A site that combines charged strands with proline-rich loops asks an antibody for two kinds of chemistry. Along the strands, acidic side chains lie close to arginines, so a charge that attracts one neighbor may repel the next. Beside them, an exposed phenylalanine and several prolines offer nonpolar surface, edged by backbone groups available for hydrogen bonding. This site belongs to a chagasin domain-containing protein (proteinase inhibitor family I42) from Angustibacter sp. Root456.

The target sequence, which may be a single domain of that protein, is: MVISLEETPTTGYQWEVADAPQGVEVDDTRFEPPKSQAPGAAGRRVITVRATAVGEHHLHVQRRRAWEPAAAETLEVVVNAS

The starting antibody Fv is: VH: QVQLQESGAEVMKPGASVKISCKATGYTFTLGRMEWVKQRPGHGLEWIGEIKPKSGRTYYNEKFKGKATFTADTSSNTAYMQLSSLTSEDSAVYYCARSNDYIDYWGQGTTLTVSS VL: DIELTQSPATLSVTPGDSVSLSCRASQSIVYDLHWYQQKSHESPRLLIKYANQLFSGIPSRFSGSGSGTDFTLSINSVETEDFGMYFCQQTYGFPLTFGGGTKLEIK

This is the structural model for those sequences.
Amino acid sequence: MVISLEETPTTGYQWEVADAPQGVEVDDTRFEPPKSQAPGAAGRRVITVRATAVGEHHLHVQRRRAWEPAAAETLEVVVNAS
Amino acid sequence: QVQLQESGAEVMKPGASVKISCKATGYTFTLGRMEWVKQRPGHGLEWIGEIKPKSGRTYYNEKFKGKATFTADTSSNTAYMQLSSLTSEDSAVYYCARSNDYIDYWGQGTTLTVSS
Amino acid sequence: DIELTQSPATLSVTPGDSVSLSCRASQSIVYDLHWYQQKSHESPRLLIKYANQLFSGIPSRFSGSGSGTDFTLSINSVETEDFGMYFCQQTYGFPLTFGGGTKLEIK
């Protein structure tokens, strides 16, 4: 499963996995630069996850600056495997 | 406490092959990429390519295809670069460097000298 | 390939001076430009990521600016430990490329 989120690193914010349950592994996280060369264009945070057990799993991702203790935004991502 | 420990300096004859190791500690080796970089006086820093240790997937700078071969051993958290058919042009310092989106930590460098 | 041109090649200064180092890309790389310092007989270390984001543990006298094709590394009040080589590097596209470097040396 691939999670794609808008990210602008010049703001200091980065999407990261906050909490991964048993049954989900994070295989990769990478920044894809903007396809548009327009000033201020946003890029993409691409997170690849894999279910290691059957069922519905709830993964949390958060947008945070490394020097700030609290995330600005948190998202729940549902990972299903049959 | 990310650390990348490269193998020691090598002196080789033209035509030989060499394998440089890079032992990673202090992070999850299977997350991210290992970059390989060549440094020569007068030629600056050149990106050789990368390996993704999780999958073994490699990406080579076209300039180094056929010269460099990357492997990774996830059981020992060690990346390897083999250089083949050595010439004097291969004399350089070689770095391994960890990256997720950008290089953030570098090995200490491996000096390779190729002389007759 | 995306070419990065650094200028000047050498910058001779006295501790306490403030300096700016230039990196120019052959095409827009938006903000995917990173700065590295390399002191004599050492490996490079990351200073600035994504044009303007100071890396953890790097002194605040270092700063970065620019986007598109023109980028600047600034050092406010150079200290004796700052002398060495400075490289820019782009991650916008493969192959990854480095600038030729700027040598910061004592006057």

Every structure and outcome here is computed, so the effects are plausible predictions that no experiment has checked. Numbering runs sequentially along each chain. Antibody residues are labeled VH or VL, and all others belong to the target. Each step mutates the incumbent, the best design so far, and is compared with it.

At the start, VH lies along the target strand from E25 to F31. VL covers F31 too, along with P9 and T10 in a short helix and the loop from P33 to A41.

The first step, VH S55T in CDR-H2, is predicted to be harmless but brings no gain. Neither serine nor threonine keeps steady contact with the target, so the added methyl group seems to have little to act on. The starting design remains the incumbent.

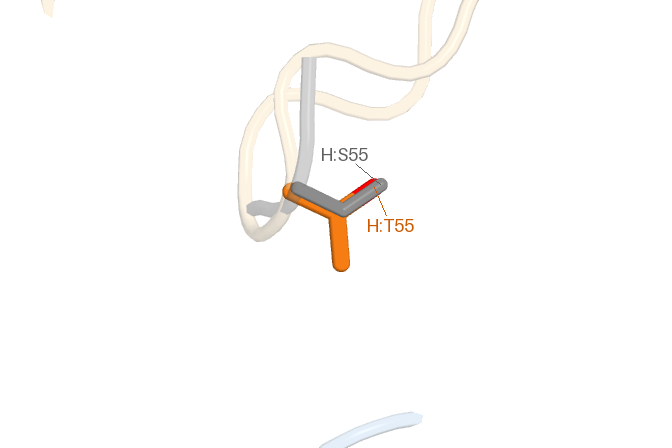
VH S55T is shown with the old side chain in gray and the new one in orange, with no target residue (blue in other close-ups) near enough to draw. Each close-up shows one of several predicted models, with close polar atoms joined by dashes; a bond that most other predictions lack is treated as absent in the text.

With VH K54R, also in CDR-H2, predicted affinity is about the same. The lysine forms salt bridges with E25 and D27 while sitting near the like charge of R50. Arginine adds some packing against D27 but inherits both the attraction and the repulsion, and the mutation is not kept.

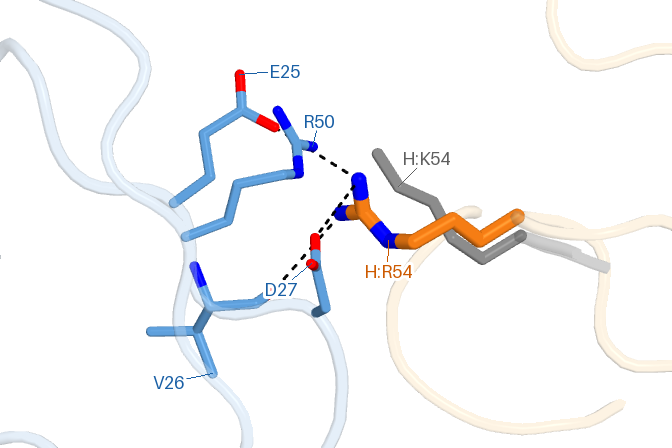
VH K54R appears beside target E25, V26, D27 and R50.

VL V30F, in CDR-L1, is expected to reduce affinity sharply. The valine rests against P34 in the target loop, whereas the phenylalanine variant cannot be placed reliably on the target. A likely reading is that this spot accommodates a compact branched side chain but has no room for a benzyl group. Valine stays.

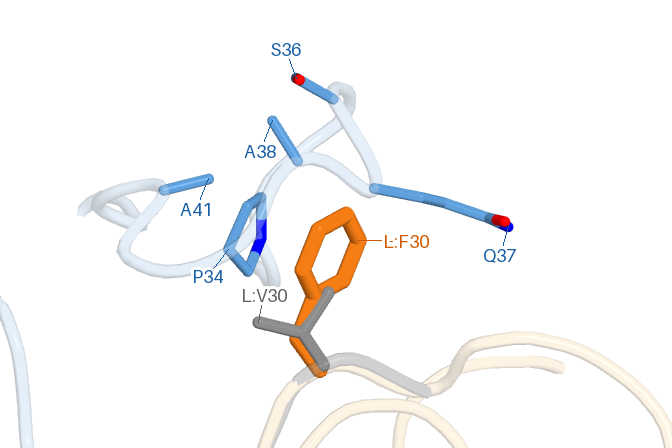
VL V30F is overlaid on the earlier design's pose, with target P34, S36, Q37, A38 and A41.

VH D101G, in CDR-H3, is strongly disfavored by the calculation. The aspartate lies against R30 and F31, hydrogen bonds to the backbone of F31 and forms a salt bridge with R45. With glycine, no convincing complex emerges. A short carboxylate suits a place where a backbone donor and an arginine lie close together, and its loss probably removes an anchor. The aspartate is retained.

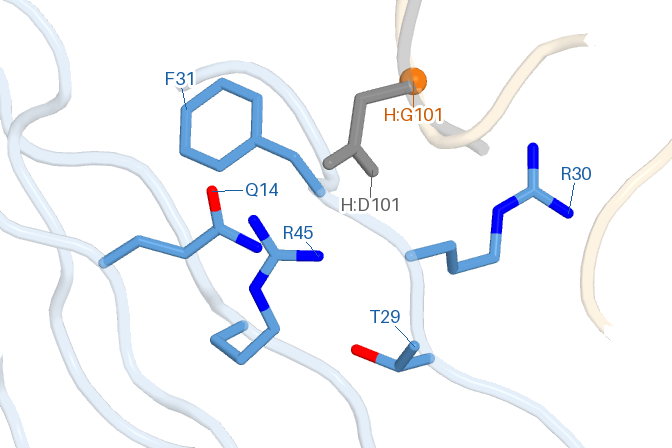
VH D101G is superimposed on the earlier pose near target T29, R30, F31 and R45.

In CDR-L3, VL F94Q is computed to be neutral. Exchanging an aromatic ring for a polar amide is a substantial chemical change, but neither side chain consistently reaches the target, which may be why it matters so little. The incumbent stands.

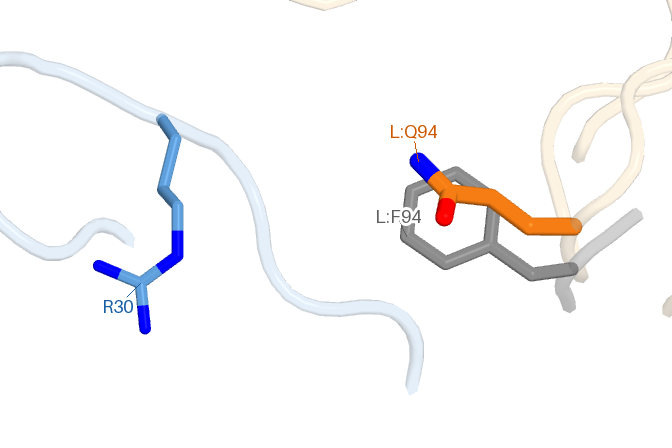
VL F94Q is drawn with target R30.

The next step pairs VH D101W with VL D32Y in CDR-L1, and predicted affinity is far lower. Tryptophan removes the carboxylate that engages R45 and the F31 backbone, while tyrosine puts a large ring where aspartate only grazes F31 and P33. The variant has no dependable binding pose and is dropped. Losing VH D101 could be enough, judging by the glycine result, so this says little about the tyrosine itself.

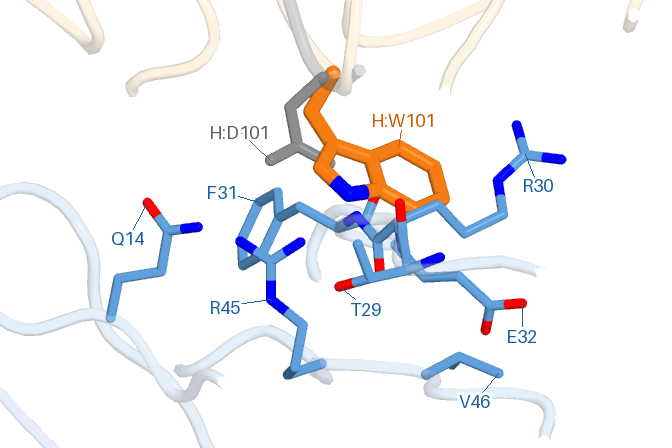
VH D101W is laid onto the earlier pose among target residues including R30, F31, E32 and R45.

VL N52P, in CDR-L2, is predicted to be harmful. The asparagine sits against T10 in the short helix, and with proline the placement of the antibody becomes uncertain. Proline restricts the backbone and lacks an amide hydrogen, so it may distort the loop as well as removing a polar side chain that fits. It is not adopted.

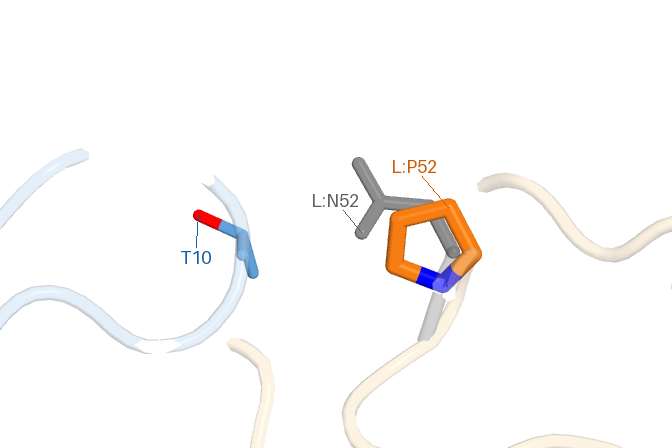
VL N52P is shown next to target T10.

VL S28G, in CDR-L1, is expected to enhance affinity. The serine packs against Q37, which glycine only brushes, so direct contact does not explain the gain. Glycine allows backbone angles that other residues resist, and perhaps this lets CDR-L1 settle more comfortably beside the target loop. This variant becomes the incumbent.

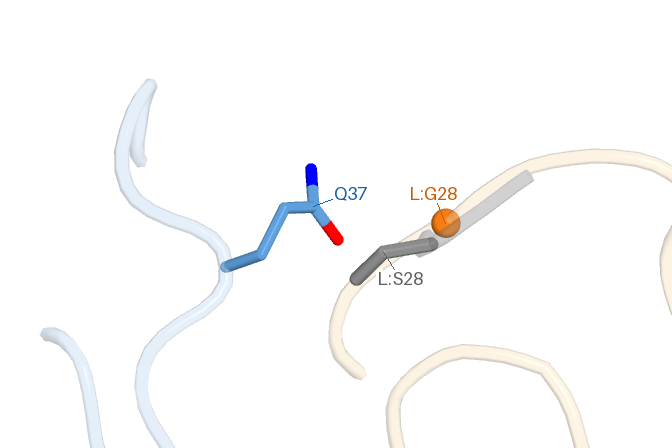
VL S28G appears alongside target Q37.

Combining VH K54R with VH N100L in CDR-H3 is computed to be favorable. In this background, lysine and arginine at VH 54 behave alike: each lies against D27, forms a salt bridge with it and remains near R50. At VH 100, an asparagine without lasting target contact gives way to a leucine that just reaches T29. The earlier neutral result for VH K54R hints that leucine contributes, but the background has changed and leucine is not tested alone. The credit belongs to the pair, and both are carried forward.

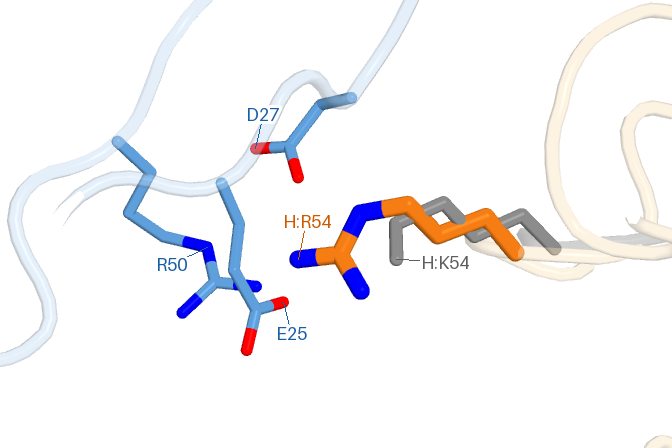
VH K54R is pictured with target E25, D27 and R50.

Predicted affinity is lower with VH L100F. The phenylalanine loses leucine's light touch on T29 and finds no stable replacement, while VH L31 loses its contact with D28. The rigid ring may shift the neighboring loops away from the strand. Leucine is kept.

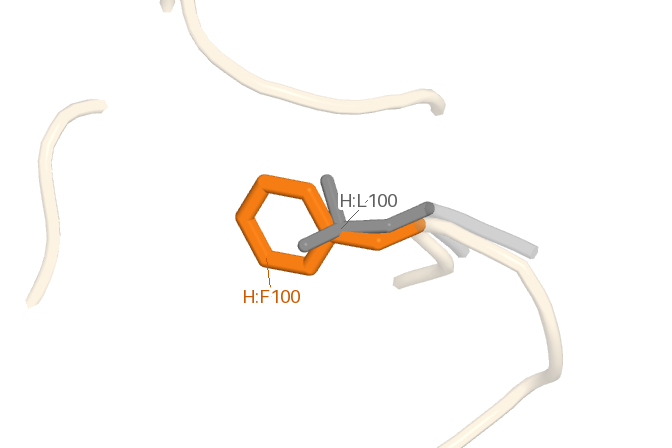
VH L100F is shown with no target residue close enough to draw.

VL D32L is favored by the calculation. Where the aspartate only skims F31 and P33, leucine packs against both, and the framework residue VL S67 gains contact with P39. Phenyl and proline rings offer a carboxylate little compensation for shedding its water, so an aliphatic side chain of similar size is plausibly a better match. The mutation joins the incumbent.

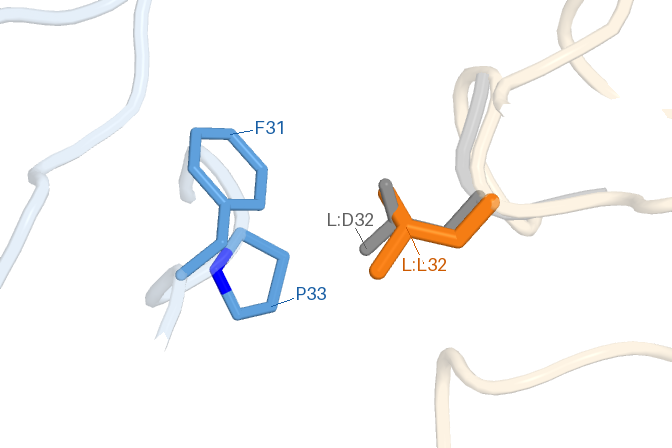
VL D32L is drawn beside target F31 and P33.

Back in CDR-L2, VL N52F is computed to be unfavorable. Phenylalanine contacts T10 as asparagine does, but the wider interface shifts. VL Q53 gains a hydrogen bond to the P9 backbone, and VH R33 gains a salt bridge with D28 while approaching the like charge of R30. Meanwhile, packing is lost between VH D101 and R30, VL V30 and P34, and VL Y31 and G40. Accommodating the ring seems to cost more than it returns, so asparagine stays.

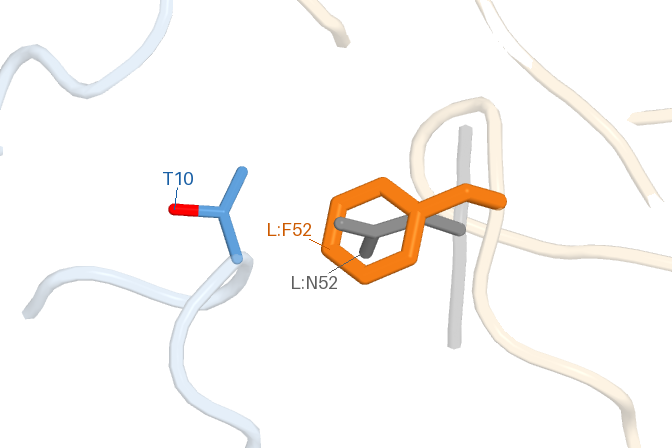
VL N52F is seen with target T10.

VL Y50L, in the same loop, is predicted to be very harmful. The tyrosine spans P9 and F31, while leucine reaches only P9. VL N52 also loses T10, and VL Q53 loses its hydrogen bond to the G12 backbone, although VH R33 gains a salt bridge with D28. The broad aromatic ring probably both covers F31 and holds CDR-L2 against the helix, a job that takes shape as well as hydrophobicity. The incumbent is unchanged.

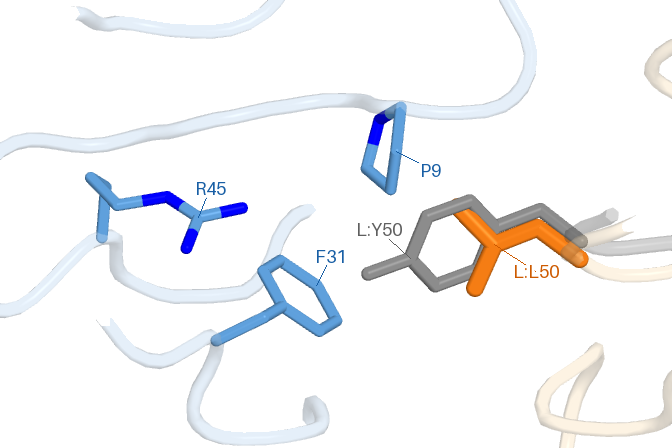
VL Y50L appears with target P9, F31 and R45.

Together, VL L32F and VL N52S are expected to reduce affinity greatly. The incumbent's leucine fits against F31 and P33 and its asparagine against T10, but the double mutant has no well-defined position on the target. The ring could crowd the first site, or serine could be too short for the second. The effects cannot be separated, and both mutations are discarded.

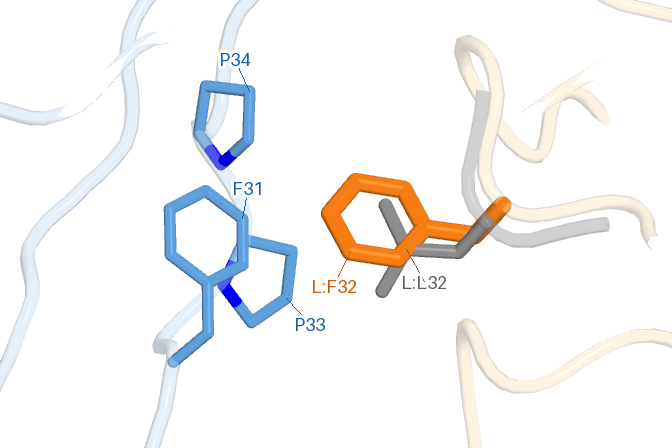
VL L32F is shown near target F31, P33 and P34.

VH L31F, in CDR-H1, leaves predicted affinity essentially unchanged. The leucine contacts D28, whereas phenylalanine lies along V26, D27, D28 and T29, and VH R33 picks up a salt bridge with D28. The broader contact brings no clear benefit, possibly because covering acidic residues with a nonpolar ring costs about as much as the packing gains. Leucine remains.

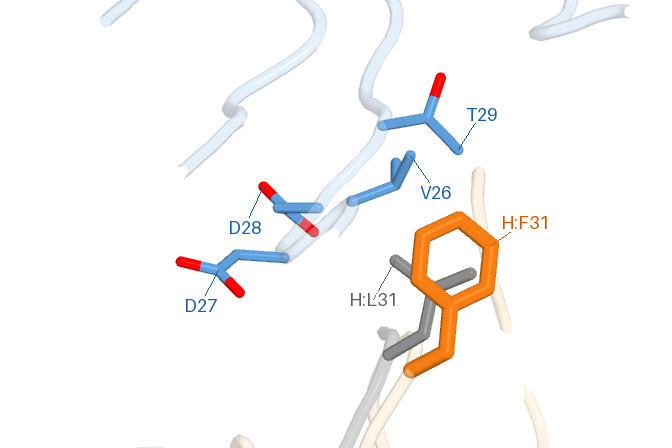
VH L31F is drawn along target V26, D27, D28 and T29.

VH D101T is computed to be highly unfavorable. In place of the aspartate's contacts with R30, F31 and R45, there is no trustworthy bound arrangement. Threonine can hydrogen bond, but it is uncharged and branches close to the backbone. Taken with the glycine result, this suggests that the position depends on the charge and geometry of the carboxylate. The mutation is rejected.

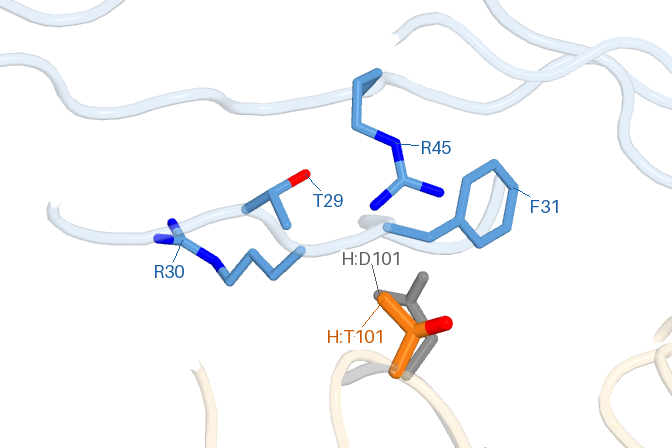
VH D101T is overlaid on the earlier pose with target T29, R30, F31 and R45.

The calculation neither favors nor disfavors VL I29V in CDR-L1. Both side chains make only glancing contact with Q37, and trimming a carbon preserves the branched, nonpolar character. The incumbent keeps its isoleucine.

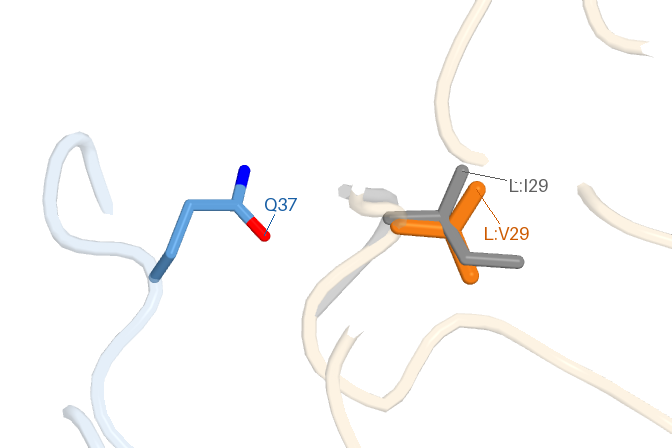
VL I29V is pictured beside target Q37.

VL V30T is predicted to be harmless, with no clear advantage. Like valine in the incumbent, threonine rests against P34 and Q37 and hydrogen bonds to Q37 through its backbone. Elsewhere, VH R33 gains the salt bridge with D28. Threonine has nearly the shape of valine, so the contrast with phenylalanine suggests that size matters more than polarity here. The mutation is not carried forward.

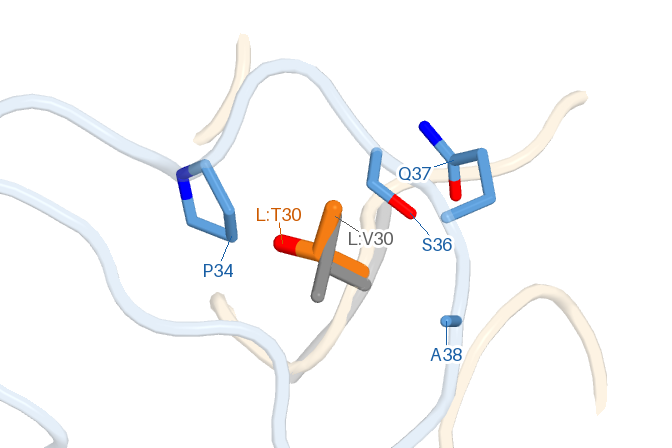
VL V30T is shown with target P34, S36, Q37 and A38.

The best design overall carries VH K54R, VH N100L, VL S28G and VL D32L. It is strongly favored over the start by the calculation, and its modeled interface is moderately confident.

Its sequence is: VH: QVQLQESGAEVMKPGASVKISCKATGYTFTLGRMEWVKQRPGHGLEWIGEIKPRSGRTYYNEKFKGKATFTADTSSNTAYMQLSSLTSEDSAVYYCARSLDYIDYWGQGTTLTVSS VL: DIELTQSPATLSVTPGDSVSLSCRASQGIVYLLHWYQQKSHESPRLLIKYANQLFSGIPSRFSGSGSGTDFTLSINSVETEDFGMYFCQQTYGFPLTFGGGTKLEIK

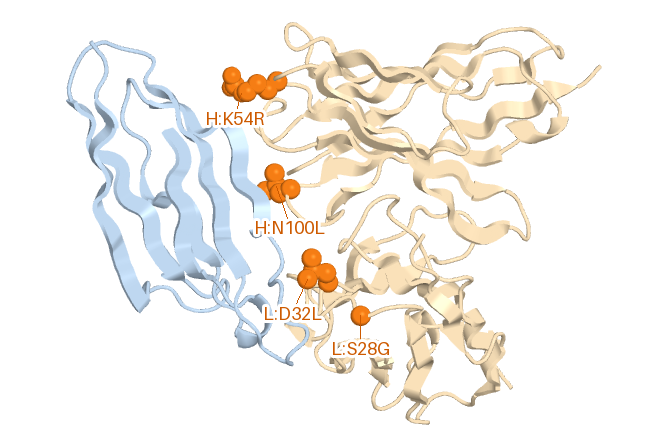
The whole final complex shows the target in pale blue and the antibody in pale orange, with side chains that differ from the start as orange spheres.

For this target, the predictions favor a binder organized around F31. On the polar side, they call for aspartate at VH 101, meeting the F31 backbone and R45. On the nonpolar side, they prefer tyrosine at VL 50, spanning P9 and F31, and leucine at VL 32, against F31 and P33. VL Y31, VL Q53 and VL Y92 extend the modeled interface over the helix and loop with packing and hydrogen bonds, though no mutation tests them.

Around that center, the calculation favors glycine at VL 28, a compact branched residue at VL 30 and asparagine at VL 52. It also favors leucine at VH 100 together with arginine at VH 54, whose positive charge faces D27. The changes to avoid, by these predictions, are removing the VH 101 carboxylate, trading the VL 50 ring for leucine, putting proline at VL 52, and introducing bulky rings at VL 30, VL 52 or VH 100.